The target is a PIN domain-containing protein from Asticcacaulis.

Target sequence: MTAVLDSSAVLALLWREKGCDIVETYLRDAMISTINLAEVYTKCTERSVDPGVVASVLAKQSVTIVDFSAPQALLAGKLRQQTKALGLSLGDRACLAVAMMERATVVTADKPWANVGLNLKIVVIR

Starting nanobody, numbered sequentially along the chain: EVQLVESGGGVVQPGGSLRLSCVASRINISRNIVAWYRQTPGNQRDWLATIIPGDSTNYADSVKGRFTVSRDNAKNTVYLQMNSLRPEDTALYYCRDINNRYWGQGTLVTVSS

Computed backbone of the complex, before any changes:
Amino acid sequence: MTAVLDSSAVLALLWREKGCDIVETYLRDAMISTINLAEVYTKCTERSVDPGVVASVLAKQSVTIVDFSAPQALLAGKLRQQTKALGLSLGDRACLAVAMMERATVVTADKPWANVGLNLKIVVIR
Amino acid sequence: EVQLVESGGGVVQPGGSLRLSCVASRINISRNIVAWYRQTPGNQRDWLATIIPGDSTNYADSVKGRFTVSRDNAKNTVYLQMNSLRPEDTALYYCRDINNRYWGQGTLVTVSS
């Protein structure tokens, strides 16, 4: 099963938050967009966490980094209409764009994603 | 297709040293996160070390202080310097760019008297 993680799911792994054990069950073929990785690095910078720690967790867990592409950018833009009322950010739409193109399950800690109304499997970890 | 090729493995006595090389083609290795792993028969690959752009590094506890990862951007190569080798370091060693799902063939290191 191919999964795409948003930043909240990766932060749950890093900080051992509630639901991280659910994230771990999706790591056999997991991806993160460089946009969502930037959000993770931002949170780590705020806490003075070495980015090498983040990179090492991704490497150890076999998570693949996916560069944000021009086709993904177009799709993320088109998703604005369907996601605006739920308050989903550009980073959230980047994650959804990767999931749509890869036909992957989304793994997130953010409950509003369950209501996005897209043709995707979305796992809310808590 | 992007390919990282491992080399430099061989037979070495306990306490010895080896330097492994990870040569990249079709990508600029200086911009990527590269990690080293090793695998013994019947086991999953174990993560050993990671290097990121800007050359910050991180190591598994089992190799910290003995192994050093480094990068030579002019040669598009990442190295793993292995010192104070022990018989339990005997394994097939891999490098991987974590933007890439594929694994190379690896390079074999044997530590024995």

All complexes described here were modeled by computer, and the binding outcomes drawn from them are predictions, not measurements.

The first variant changed the binder's isoleucine 98 to methionine in CDR3. Ile98 had packed against target Ala59 and Ile65 and shared a backbone hydrogen bond with Ile65. The variant was predicted to bind much more tightly and became the incumbent. Met98 kept those contacts and also reached target Ser62, suggesting that a longer, unbranched side chain fitted this surface better.

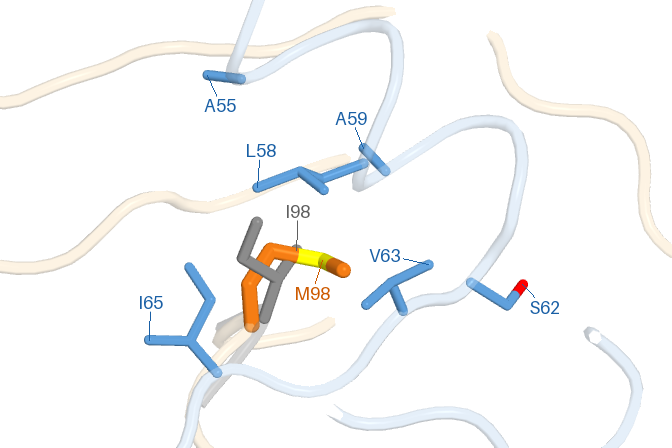
Isoleucine 98 to methionine near target Ala59, Ser62 and Ile65, with the old side chain gray, the new one orange and target residues blue. Only one of the repeated predictions is pictured each time, with dashes for its possible hydrogen bonds; some don't hold up in repeat predictions, and the text doesn't count them.

Next came aspartate 55 to glycine in CDR2 and asparagine 100 to serine in CDR3. Asp55 had no stable contact, and Asn100 only grazed target Thr64. The pair ranked higher and was carried forward. Neither new residue added a contact, but binder Ser56 hydrogen-bonded to target Asp50, while CDR3 lost some contacts with Ser62 and Ile65. Removing a negative charge near Asp50 may have helped.

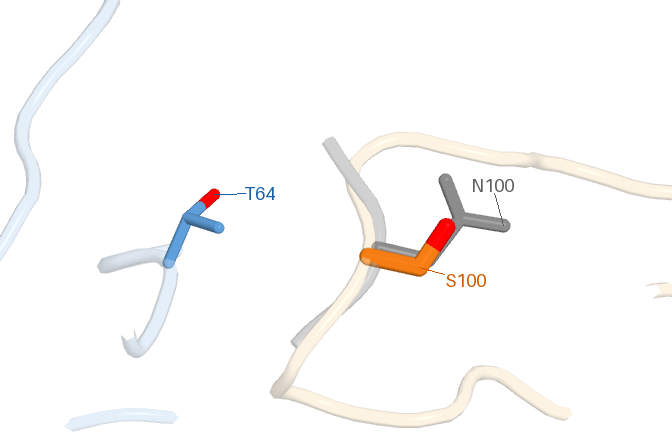
Asparagine 100 to serine beside target Thr64.

Isoleucine 52 to valine in CDR2 was paired with arginine 101 to lysine in CDR3. Ile52 had rested on target Pro51 and Gly52, while Arg101 formed a salt bridge with Asp29 and lay against Thr64. Predicted binding was essentially unchanged, and the incumbent stayed. Val52 made only faint contact, and lysine preserved both interactions of the arginine, as its similar charge and length would suggest.

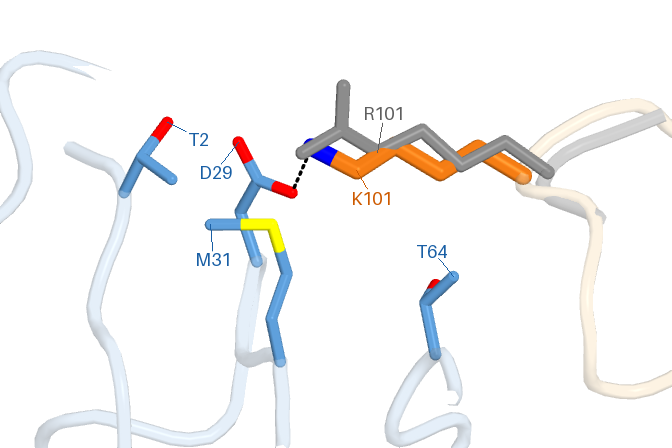
Arginine 101 to lysine near target Asp29 and Thr64.

Another variant combined asparagine 32 to arginine in CDR1 with threonine 57 to proline and asparagine 58 to glycine in CDR2. Only Asn58 had a steady contact, with target Gly52. These mutations were predicted to improve binding, giving a new incumbent. The new residues hardly met the target, but binder Thr50 gained target Ala59, Ile52 shifted onto Ala55, and binder Ser56 added a backbone hydrogen bond to Asp50. CDR2 may have settled differently, though no single mutation could be credited.

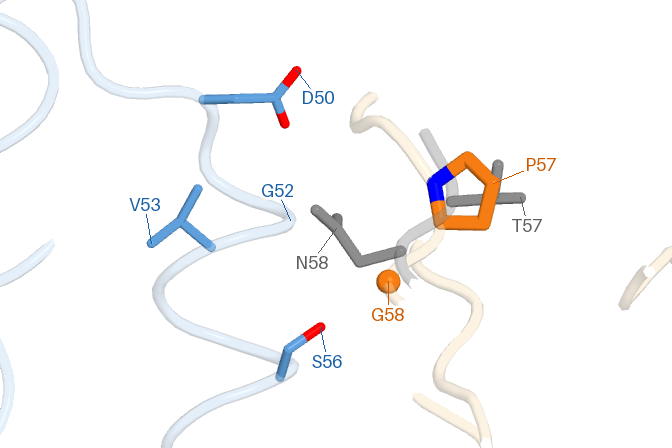
Asparagine 58 to glycine and threonine 57 to proline near target Asp50, Gly52 and Ser56.

Threonine 50 to arginine, glycine 54 to tyrosine and serine 56 to leucine were then made in CDR2. Thr50 had sat against the target's helical Ala55, Ser56 and Ala59, Gly54 had brushed Pro51, and binder Ser56 had bonded to Asp50. The variant ranked far lower and was dropped. It could not be placed reliably on the target, so crowding by the larger side chains was only a plausible explanation.

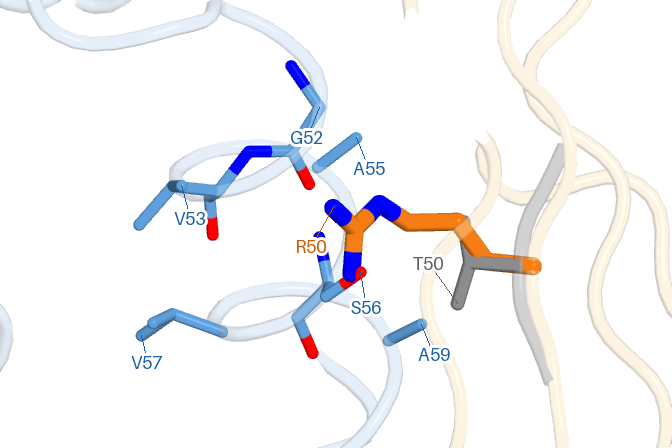
Threonine 50 to arginine, overlaid on the earlier design's pose, near target Ala55, Ser56 and Ala59.

Isoleucine 52 to valine was also tried alone, with Ile52 now contacting target Pro51 and Ala55. The ranking hardly moved, so isoleucine remained. Val52 lay against target Gly52 and Ala55, suggesting that the extra carbon mattered little.

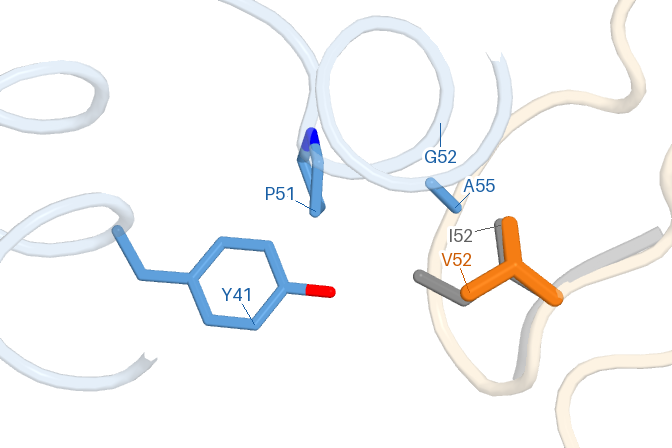
Isoleucine 52 to valine near target Pro51, Gly52 and Ala55.

The next variant carried threonine 50 to asparagine, serine 56 to threonine and arginine 101 to leucine. The old residues had engaged the target's Ala55–Ala59 stretch, Asp50, and Asp29 with Thr64, respectively. It was predicted to bind more weakly and was set aside. Thr56 kept the bonds to Asp50, and Asn50 lost Ala55 while hydrogen-bonding to target Ser56. Leu101 still touched Thr64 but could not form the salt bridge, one likely cost.

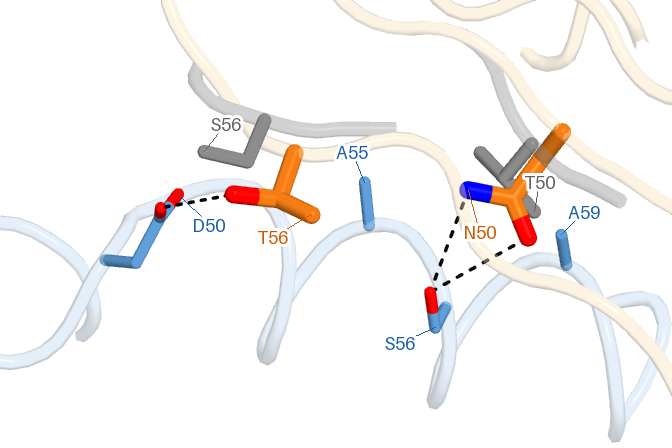
Threonine 50 to asparagine and serine 56 to threonine near target Asp50, Ala55, Ser56 and Ala59.

Glycine 55 to histidine was combined with asparagine 99 to valine in CDR3. Gly55 had skimmed target Asp50, Pro51 and Gly52, while Asn99 packed against Ile65 and hydrogen-bonded to its backbone and to Asp67. The pair was predicted to impair binding severely and was discarded. His55 gained contacts with Asp50 and Pro51, but binder Thr50 lost much of its packing and Val99 made neither hydrogen bond. Either a displaced CDR2 or the missing polar group could have been responsible.

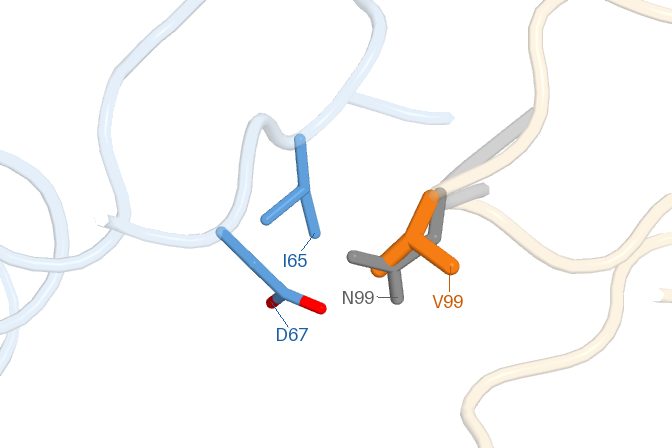
Asparagine 99 to valine beside target Ile65 and Asp67.

Glycine 54 to phenylalanine came with two CDR3 mutations, arginine 96 to leucine and serine 100 to glutamine. Arg96 had hydrogen-bonded to target Thr64, whereas Gly54 and Ser100 only brushed Pro51 and Thr64. This variant ranked below the incumbent, which stayed. Leu96 had no steady contact, and the other two remained peripheral, so the added bulk apparently did not compensate for the lost bond.

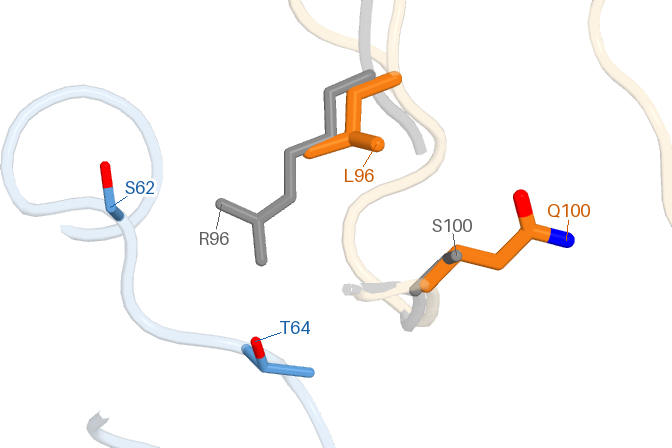
Arginine 96 to leucine and serine 100 to glutamine near target Ser62 and Thr64.

Glycine 55 to aspartate restored the starting residue where glycine had lightly touched target Asp50, Pro51 and Gly52. Predicted binding weakened, and glycine was retained. Asp55 lay close to target Asp50, and binder Thr50 lost contact with target Ser56 and Ala59. Repulsion between the carboxylates was the likely cause, consistent with the earlier gain when this aspartate was removed.

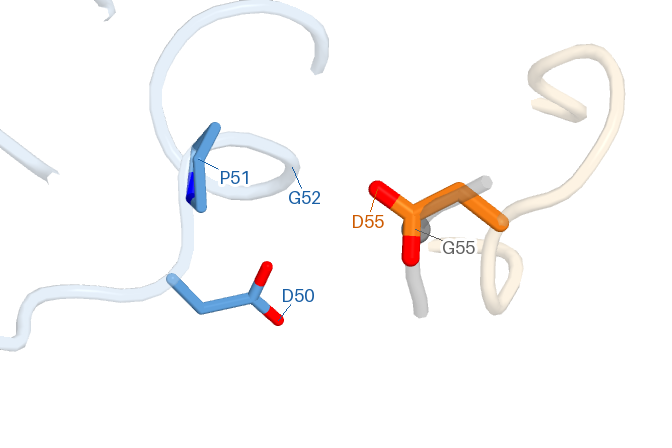
Glycine 55 to aspartate near target Asp50, Pro51 and Gly52.

Isoleucine 33 to leucine in CDR1 was joined by glycine 54 to arginine and glycine 58 to isoleucine. Ile33 had packed against target Ala55, and the glycines had grazed Pro51 and Ser56. The variant was predicted to bind far more weakly and was not kept. Leu33 still met Ala55, Arg54 found no partner, and Ile58 pressed on target Gly52 and Ser56. Binder Ser56 lost both bonds to Asp50, perhaps because replacing the glycines shifted the loop.

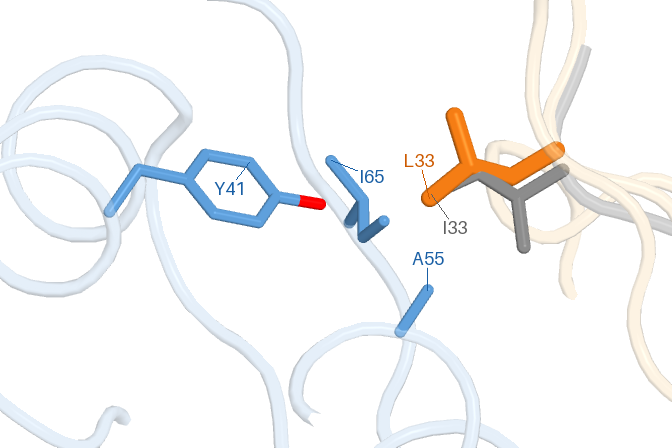
Isoleucine 33 to leucine near target Tyr41, Ala55 and Ile65.

Threonine 50 to serine removed a methyl group from the residue facing target Ala55, Ser56 and Ala59. It ranked about level with the incumbent and was not adopted. Ser50 exchanged that packing for a hydrogen bond to target Ser56, suggesting that either small hydroxyl side chain suited the site.

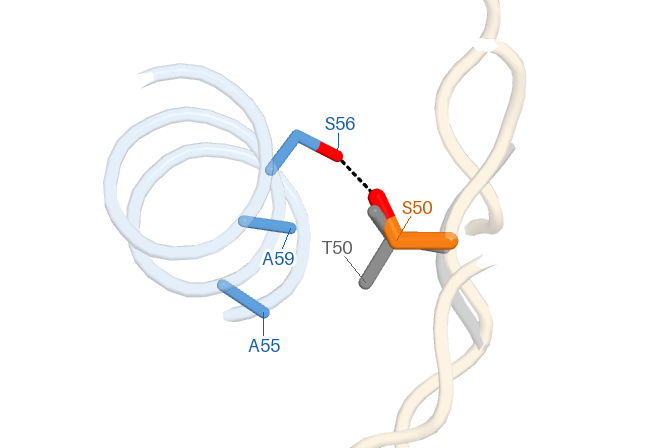
Threonine 50 to serine near target Ala55, Ser56 and Ala59.

Isoleucine 52 to alanine was tested with arginine 101 to lysine. Ile52 had contacted target Pro51 and Ala55, and Arg101 had engaged Asp29 and Thr64. Tighter binding was predicted, and this variant became the incumbent. Ala52 only grazed Ala55, Lys101 kept the salt bridge and packing, and binder Arg96 added a hydrogen bond to target Ser62. Less bulk in CDR2 may have eased the fit, but neither mutation was tested alone.

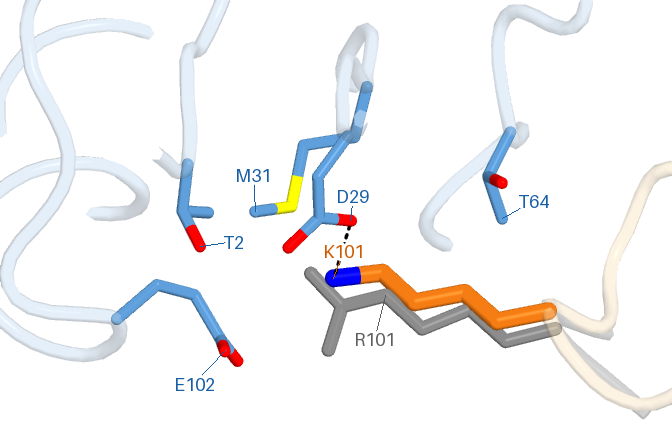
Arginine 101 to lysine near target Asp29, Met31 and Thr64.

Methionine 98, asparagine 99 and lysine 101 were each changed to tyrosine. Met98 had touched target Ala59 and bonded to the Ile65 backbone, Asn99 had bonded to Asp67, and Lys101 had paired with Asp29. The variant ranked much lower and was rejected. The rings packed broadly, with Tyr98 reaching target Leu58 and Val63 and bonding to the Ala59 backbone. However, all three earlier polar links disappeared, which probably outweighed the new contacts.

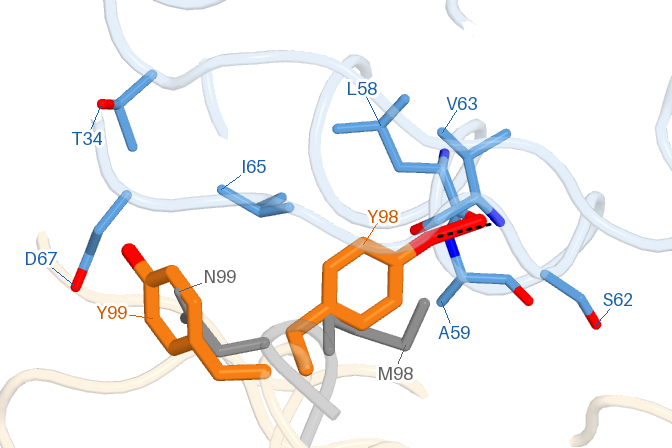
Methionine 98 and asparagine 99 to tyrosine near target Leu58, Ala59, Val63, Ile65 and Asp67.

Glycine 55 to serine accompanied arginine 96 to tyrosine. Gly55 had lain lightly against target Asp50, Pro51 and Gly52, and Arg96 had bonded to Ser62 and Thr64. A large loss of binding was predicted, leaving the incumbent in place. Ser55 packed against Pro51, but Tyr96 made neither hydrogen bond, and binder Lys101 lost Asp29 and Thr64. Disruption of this polar cluster was a plausible cause, although the serine may have contributed.

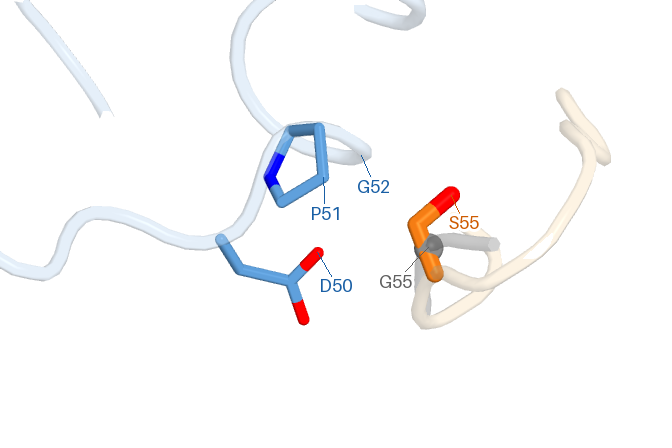
Glycine 55 to serine near target Asp50, Pro51 and Gly52.

Glycine 54 to asparagine was paired with methionine 98 to threonine. Gly54 had brushed target Pro51, and Met98 had contacted Ala59 and the Ile65 backbone. The pair ranked far lower and was abandoned. Asn54 stayed peripheral and Thr98 kept methionine's contacts, so local contacts explained little. Elsewhere, binder Thr50, Ser56 and Arg96 each lost an interaction, hinting at a shifted fit.

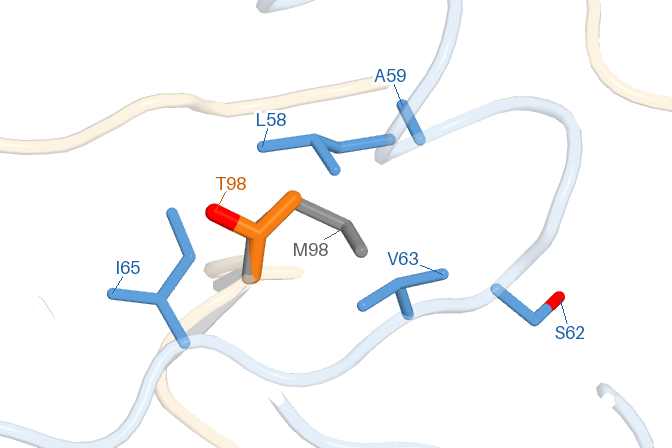
Methionine 98 to threonine near target Ala59, Ser62 and Ile65.

Threonine 50 to leucine replaced the residue lying against target Ala55, Ser56 and Ala59. This mutation was predicted to impair binding greatly, and threonine stayed. Leu50 kept the first two contacts, but binder Ile33 lost Ala55 and binder Ser56 lost both bonds to Asp50. Leucine probably held the loops away from the helix, in keeping with the lower ranks of the asparagine and arginine variants and the tolerance of serine.

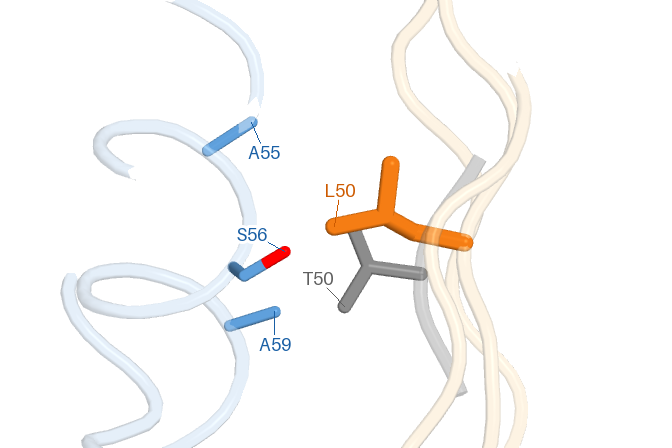
Threonine 50 to leucine near target Ala55, Ser56 and Ala59.

The best design overall was the incumbent that introduced Ala52 and Lys101, and it also carried Arg32, Gly55, Pro57, Gly58, Met98 and Ser100. It had a confidently modeled interface and was predicted to bind much more tightly than the starting nanobody.

Final sequence: EVQLVESGGGVVQPGGSLRLSCVASRINISRRIVAWYRQTPGNQRDWLATIAPGGSPGYADSVKGRFTVSRDNAKNTVYLQMNSLRPEDTALYYCRDMNSKYWGQGTLVTVSS

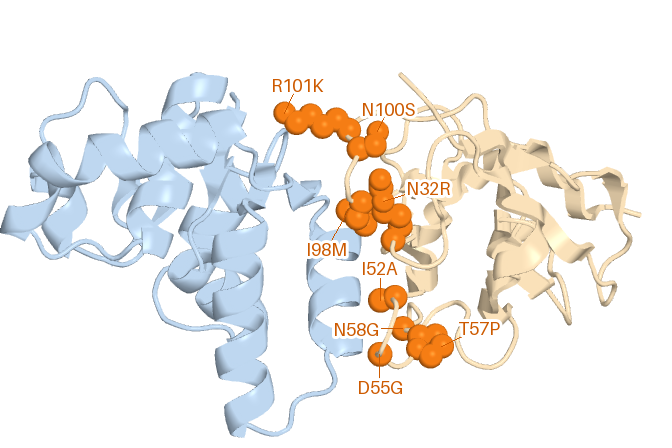
The final complex, with the target pale blue, the binder pale orange and side chains that differ from the start as orange spheres.

The predictions favored a compact CDR2 against the target helix running from Pro51 to Lys60. That meant threonine or serine at binder position 50, alanine at 52 alongside Lys101, glycines at 54, 55 and 58, and a hydroxyl at 56 for target Asp50. Binder Ile33 and framework Trp47 packed against the same helix, and Tyr37 bonded to its backbone, though the two framework residues were never varied.

In CDR3, the predictions favored flexible methionine at 98, which covered target Ala59 and paired with the Ile65 backbone. Around it they favored polar side chains: Arg96 for target Ser62 and Thr64, Asn99 for Asp67, and a positive charge at 101 for Asp29. Evidence for these three came only from combined mutations. The changes to avoid were bulk at binder position 50, a negative charge at 55, and hydrophobic or aromatic replacements that gave up CDR3's hydrogen bonds and salt bridge.